# Side-chain replacements in a helical minibinder against a HEAT repeat protein

The target is a HEAT repeat domain-containing protein from a Cytophagales bacterium. All structures and binding effects described here come from computation, not measurement.

Target sequence: MDSFYKVISTRLMMKAELMAHLREHPEYFEEAVQLGLSLTDPFNWRAVWALREAYGKGNVRLLPYLDEIIDTLPKTKDGHQREWLKTVMPYPLNDEQEGKVFDICLTLWEQPGKAPAIRHSAFIFLARVIKKYPELWNELEPITDDEYLESLTPGVRHSVEKLLAKLKE

Starting design: MTEAERRALQKRFRRELFPIAALVHRAGPEDTPEVLASMERLYRRLRALPPSNSVAQHFRGMLDAVYERFRRQL

Computed backbone of the complex, before any changes:
């Protein structure tokens, strides 16, 4: 009998084989959530990645954990942070949850030293929320000058510039 | 005001503004008393700060814009 931890940590399977195995073990979902919520375990990011890839984007079983995930998100770093942000973004967040994630994304975006992939995901979320609540553009506008764009990779910068053009329409 | 104090104040007012913007997004005419009461609570807190406070000025401008969007929906 294997646990989710053993499966995710030993790297004995290729991606397709791993995803098929996890899908045959729906009972691992809870273990994956708890591992993903760990701030210190070296496989926390991989647990989150596996949750999304094996069990599906927007899986309803994650709904009871959204508040805990959102409260954990500001404490996360690097790939762990990116994976959780990508995982929660597709969910229909309530107003309180959406406001918390908006604030988190502003904080991530305004740091030019953060990884471009993280800043990109944050910007996509910010743009989505501002389309609903246009007044919030005033929170983002002051942090879209060249100093905030110059640290982005060319692909991310292009994507951000397209989103900026749409927000200004 | 220190930069840390500025960021904390911005976070507090953002947390207060967001629910008002969301309420206006879904509001109909029957929700007018709730919308106006919510806005007045935040206006009062913004007025409690010095007129020169840049955070208060920033959030006052956003709240004014939310009010104008609400008016146009009526």
């Amino acid at each position: 009998m294997d646990s989710f931890y053993k499966v995710i940590s030993t790297r004995l399977m290729m991606k397709a084989e791993l995803m098929a195995h996890l899908r045959e073990h729906p009972e691992y979902f809870e273990e994956a959530v708890q591992l993903g919520l760990s701030l210190t375990d070296p496989f926390n990011w991989r647990a989150v990645w596996a949750l999304r890839e094996a069990y599906g984007k927007g899986n309803v079983r994650l709904l009871p954990y959204l508040d805990e995930i959102i409260d954990t998100l500001p404490k996360t770093k690097d790939g762990h942070q990116r994976e959780w942000l990508k995982t929660v973004m597709p969910y229909p967040l309530n107003d309180e949850q959406e406001g918390k994630v908006f604030d988190i994304c502003l904080t991530l975006w305004e740091q030019p030293g953060k990884a471009p992939a993280i800043r990109h995901s944050a910007f996509i979320f910010l743009a989505r929320v501002i389309k609903k609540y246009p007044e919030l553009w005033n929170e983002l506008e002051p942090i879209t000058d060249d100093e905030y764009l110059e640290s982005l990779t060319p692909g991310v910068r292009h994507s951000v510039e397209k989103l900026l053009a749409k927000l200004k329409e | 005001m220190t930069e840390a104090e500025r960021r904390a104040l911005q976070k507090r007012f953002r947390r207060e503004l967001f629910p008002i913007a969301a309420l206006v997004h879904r509001a109909g005419p029957e929700d007018t008393p709730e919308v106006l009461a919510s806005m007045e609570r935040l206006y009062r807190r913004l007025r409690a700060l010095p007129p020169s406070n840049s955070v208060a000025q920033h959030f006052r401008g956003m709240l004014d814009a939310v009010y104008e969007r609400f008016r146009r929906q009526l």

Residues numbered up to 74 belong to the binder, and those cited from 95 onward belong to the target. The binder rests two helices on a largely helical, acidic surface. Helix 1 lays Phe18 against a hydrophobic patch that includes Phe102, Tyr133 and Leu136, with basic residues on either side. Helix 3 runs along Pro134 to Glu139. Each step modifies the template, the best design so far.

Step 1. The replacements are Arg14 to Gly and Phe18 to Ala. Arg14 forms salt bridges with Asp103 and Glu139, while Phe18 covers the hydrophobic patch. The predicted affinity falls far below the template's. No reliable complex emerges, probably because charge pairing and nonpolar packing are removed together.

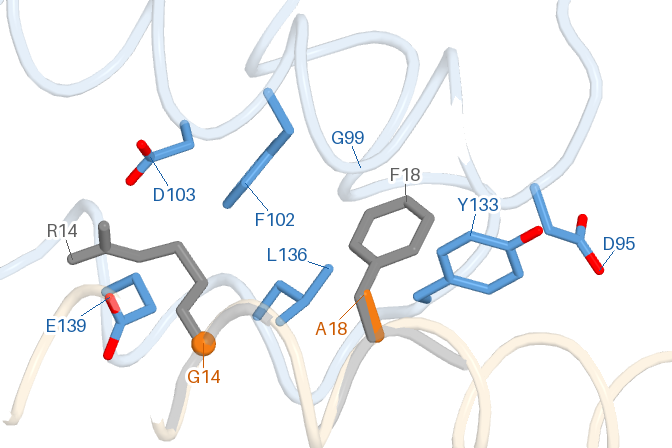
Arg14 to Gly and Phe18 to Ala, overlaid on the template's pose near Phe102, Asp103 and Leu136, with old side chains gray, new ones orange and target residues blue. Throughout, dashed lines are the polar contacts of just the one model drawn; the text follows the consensus of the predictions, so the two can differ.

Step 2. Leu17, which grazes Leu136, becomes Phe, and Ala21, which rests on Tyr133, becomes Gly. The modelled consequence is weaker binding. Phe17 reaches Leu136, but Gly21 hardly meets Tyr133, and Ala22 loses that ring too. Glycine may cost both packing and helix stability.

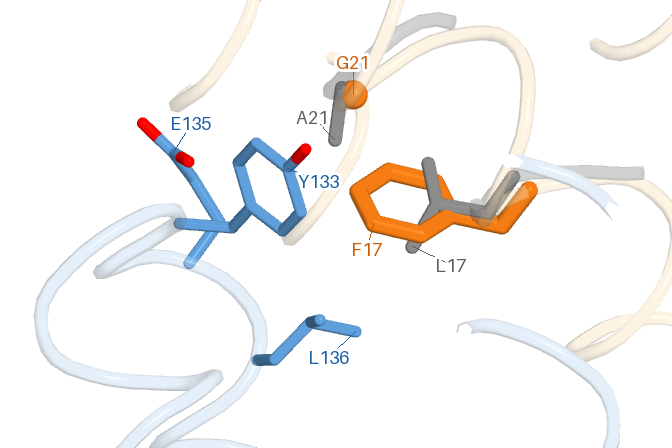
Leu17 to Phe and Ala21 to Gly, beside Tyr133 and Leu136.

Step 3. Lys11 to Asn and Arg26 to Trp replace the salt-bridge partners of Asp103 and Asp95, respectively. The variant shows greatly reduced predicted binding. Its placement is uncertain, plausibly because neither neutral side chain can complement an acidic partner.

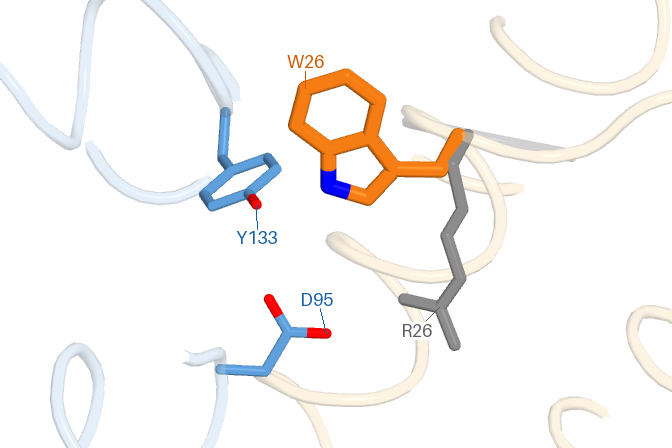
Arg26 to Trp, near Asp95 and Tyr133.

Step 4. His58, which touches Asn138 and hydrogen-bonds to Glu139, becomes Ser. Arg69, which lies on Pro134 and pairs with Glu135, becomes Met. The computed outcome is a loss of binding. Ser58 only brushes Asn138, and Met69 meets Glu135 without a charge, so lost polar bonds are a likely cause.

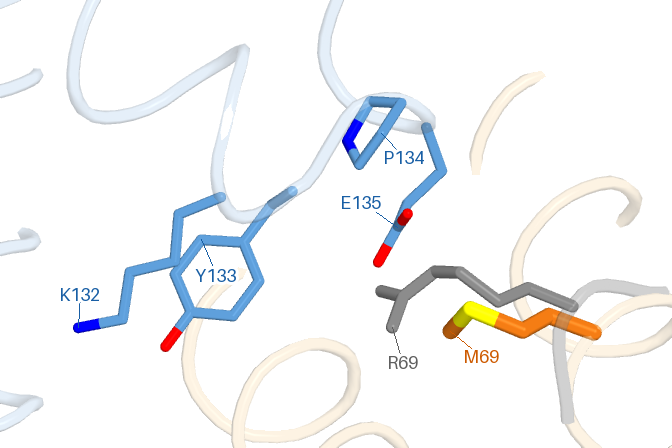
Arg69 to Met, near Pro134 and Glu135.

Step 5. The replacements are Leu17 to Lys, Ala21 to Gly, Met62 to His and Ala65 to Gln. The original residues border Leu136, Tyr133, Asn138 and Glu139, and Glu135, respectively. The model expects sharply diminished binding. It finds no dependable pose; lost nonpolar surface may be responsible, but the individual effects cannot be separated.

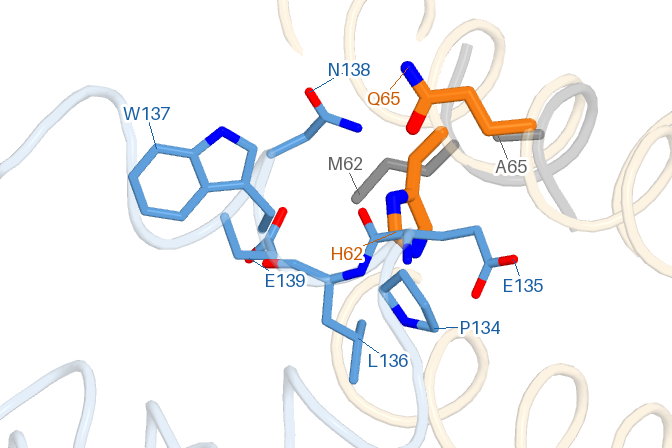
Met62 to His and Ala65 to Gln, overlaid on the template's pose near Glu135, Asn138 and Glu139.

Step 6. Phe18 to Lys alters the residue on the hydrophobic patch, and His58 to Tyr alters a hydrogen-bond partner of Glu139. The predicted affinity trails the template's by a wide margin. No convincing complex forms. Burying lysine's charge is probably costly, although the bulkier Tyr58 may also interfere.

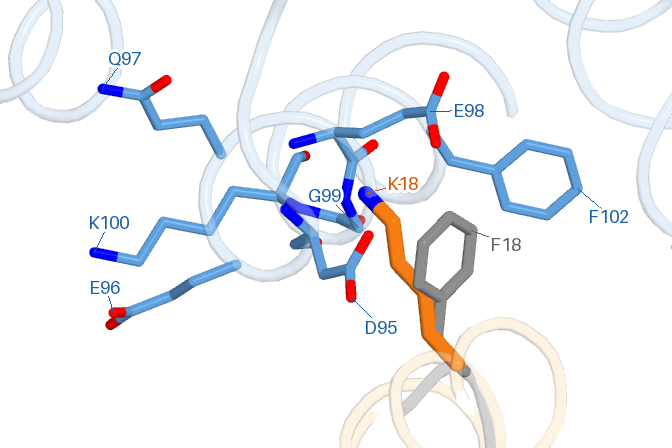
Phe18 to Lys, overlaid on the template's pose near Glu98, Gly99 and Phe102.

Step 7. Arg14 to Glu and Phe18 to Ile revisit the contacts with Asp103, Glu139 and the hydrophobic patch. The computed consequence is a large loss, with no settled pose. Glu14 would face like charges, and the short, branched Ile18 may fit the patch poorly.

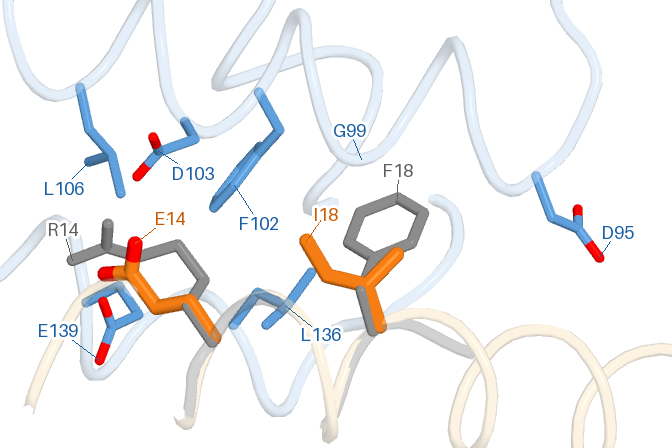
Arg14 to Glu and Phe18 to Ile, overlaid on the template's pose near Phe102, Asp103 and Glu139.

Step 8. Gly28, in a loop with no lasting target contact, becomes Arg, and Ala65, which touches Glu135, becomes Gln. The variant shows improved predicted binding and becomes the template. Gln65 keeps its contact and adds a hydrogen bond to Asn138, while Met62 now reaches Leu136. Arg28 has no steady partner, though its charge may suit the acidic target. Gln65 also appeared in step 5, suggesting that its companions caused that loss.

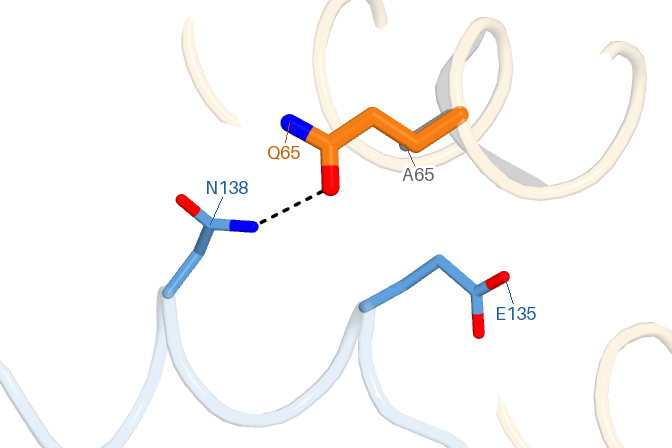
Ala65 to Gln, beside Glu135 and Asn138.

Step 9. Ala21 to Ile and Ala22 to His enlarge two residues that lie against Tyr133, the second also touching Asp95. The modelled outcome is a severe loss of binding. Ile21 adds Leu136 and His22 hydrogen-bonds to Glu98, but Phe18 loses Glu98 and Tyr133, and His25 loses its hydrogen bond to the Lys132 backbone. The added bulk seems to disturb how helix 1 sits.

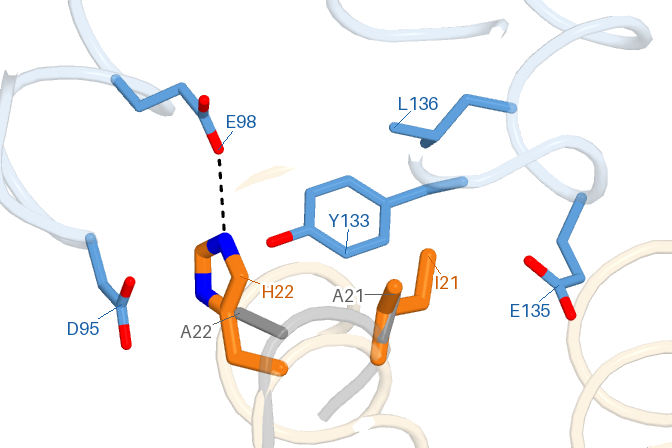
Ala21 to Ile and Ala22 to His, near Glu98, Tyr133 and Leu136.

Step 10. Arg14 to Gly is combined with Arg69 to Lys. Besides bridging Asp103 and Glu139, Arg14 lies across Phe102 and Leu106; Arg69 contacts Pro134 and Glu135. The model expects much poorer binding. Gly14 merely skims Glu139, and Lys11 loses its bridge to Asp103. Lys69 still pairs with Glu135 but leaves Pro134. Position 14 is the likelier cause, though neither replacement is tested alone.

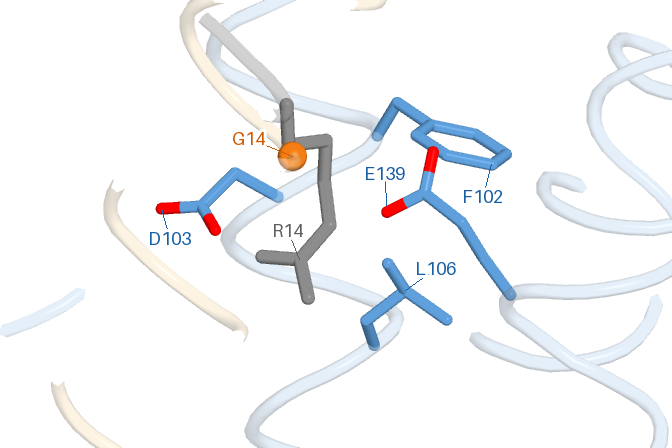
Arg14 to Gly, near Phe102, Asp103, Leu106 and Glu139.

Step 11. The replacements are Arg15 to Lys, Phe59 to Tyr, Met62 to Phe and Arg69 to Lys. Arg15 grazes Lys100 and Asp103, Phe59 touches Glu139, Met62 spans Leu136, Asn138 and Glu139, and Arg69 contacts Pro134 and Glu135. The predicted affinity is far below the template's. Tyr59 gains a hydrogen bond to Glu139, but Phe62 packs only on Glu135. Arg14 trades Phe102 for Thr107 and Glu110, and Lys11 leaves Asp103, suggesting that the whole binder shifts.

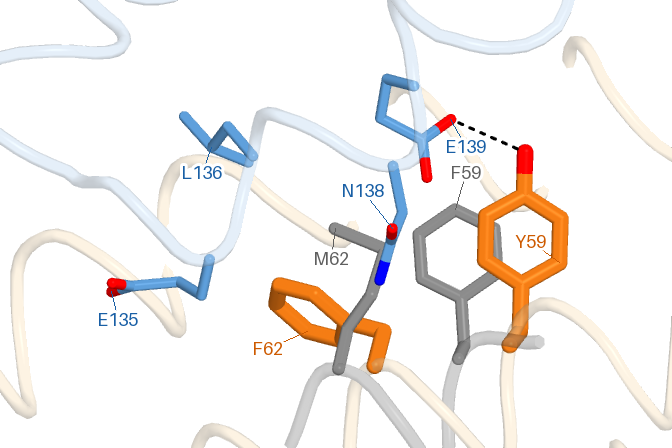
Phe59 to Tyr and Met62 to Phe, near Glu135, Leu136, Asn138 and Glu139.

Step 12. Ala22, against Asp95 and Tyr133, becomes Ile, and Arg69, against Pro134 and Glu135, becomes Trp. The modelled consequence is a steep loss, without a trustworthy pose. Ile22 may crowd the interface, as His22 may have in step 9, and Trp69 cannot form a salt bridge.

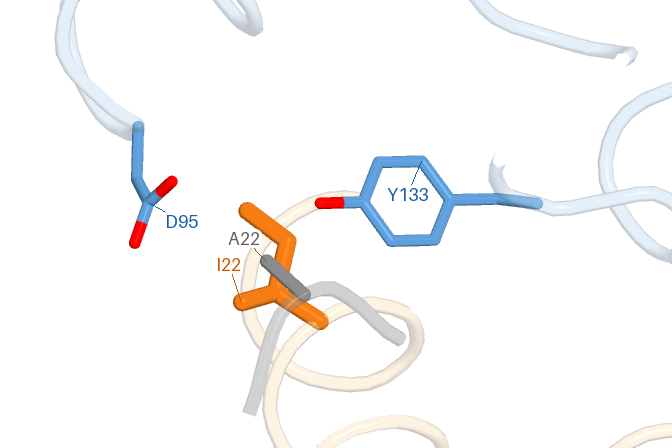
Ala22 to Ile, beside Asp95 and Tyr133.

Step 13. Pro19, which has no steady target contact, becomes Arg. His25, which touches Lys132 and Tyr133 and hydrogen-bonds to the Lys132 backbone, becomes Asn. The variant shows stronger predicted binding and is the new template. Arg19 forms a salt bridge with Glu96, while Asn25 retains the backbone bond and the Tyr133 contact. The added charge pair may help, as may removing a proline from helix 1.

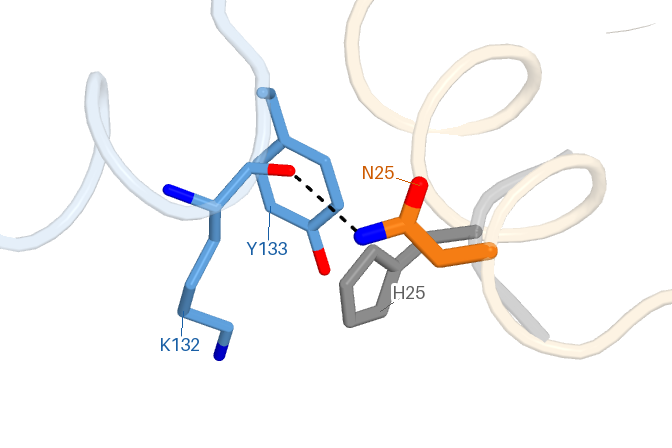
His25 to Asn, beside Lys132 and Tyr133.

Step 14. The replacements are Phe18 to Met, Tyr43 to Arg, Ser54 to Ala and Val66 to Ala. Phe18 here touches Asp95, Glu98, Gly99, Val129, Tyr133 and Leu136, Val66 touches Glu135, and the others have no regular partner. The computed outcome is a gain in binding, and all are carried forward. Met18 packs on Glu98, Gly99, Phe102 and Leu136, and Ala66 still meets Glu135. Long, flexible and nonpolar, methionine may fit where Ala, Lys and Ile apparently do not, but the contacts alone do not explain the gain.

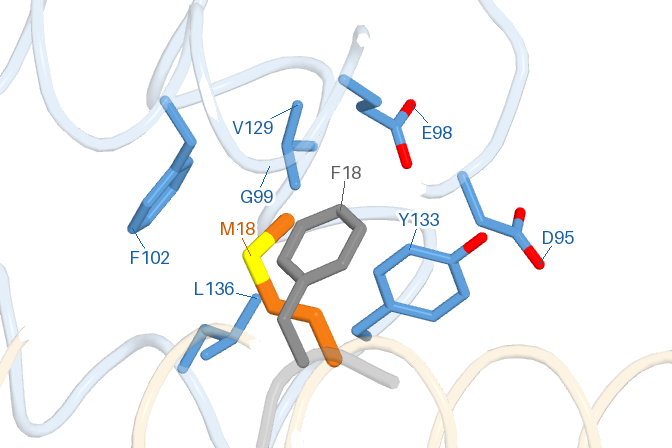
Phe18 to Met, near Gly99, Phe102, Tyr133 and Leu136.

Step 15. Lys11, which now simply rests against Asp103, becomes Arg, and Gln73, with no steady contact, becomes Lys. The model expects essentially unaltered binding, so the template stays. Arg11 makes the same contact and Lys73 finds no partner, consistent with a neutral exchange.

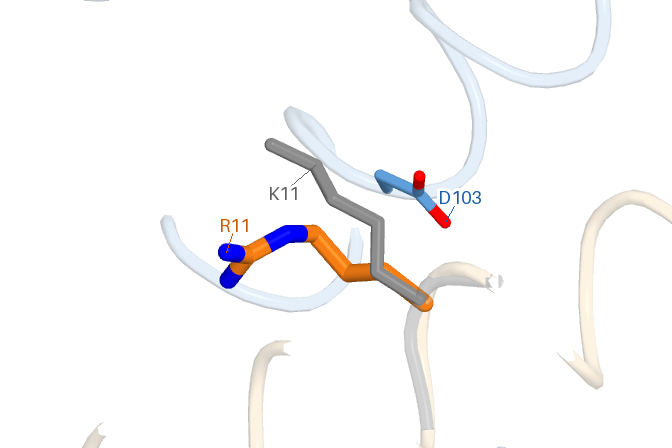
Lys11 to Arg, beside Asp103.

The best design is that of step 14, which also carries the replacements from steps 8 and 13. Its interface is confidently modelled, and its predicted binding far exceeds that of the starting design.

Final design: MTEAERRALQKRFRRELMRIAALVNRARPEDTPEVLASMERLRRRLRALPPSNAVAQHFRGMLDQAYERFRRQL

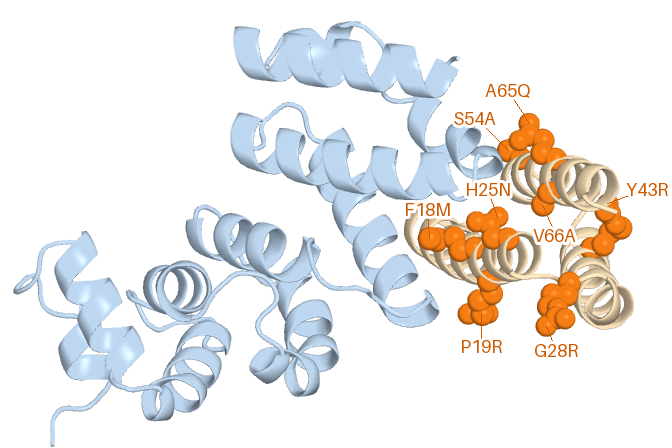
The final complex, with the target pale blue, the binder pale orange and side chains that differ from the start as orange spheres.

Because the replacements come in groups, preferences at single positions are inferences. On helix 1, the predictions favor a large nonpolar residue, Met or Phe, at position 18, against Phe102 and Leu136. Basic residues surround it: Arg14 pairs with Asp103 and Glu139, Arg7 with Glu110, Arg15 with Glu96 and Asp103, Arg19 with Glu96, and Arg26 with Asp95. Position 11 accepts Lys or Arg. Positions 21 and 22 favor alanine against Tyr133, and Asn or His at 25 can bond to the Lys132 backbone.

On helix 3, the predictions favor His58 and Gln65 for hydrogen bonds to Glu139 and Asn138, flexible Met62 for packing, and Arg69 for Pro134 and Glu135. They disfavor removing or reversing the charges that face acidic residues, placing a small, charged or β-branched residue at 18, using glycine at 21, and adding bulk at 21, 22 or 62.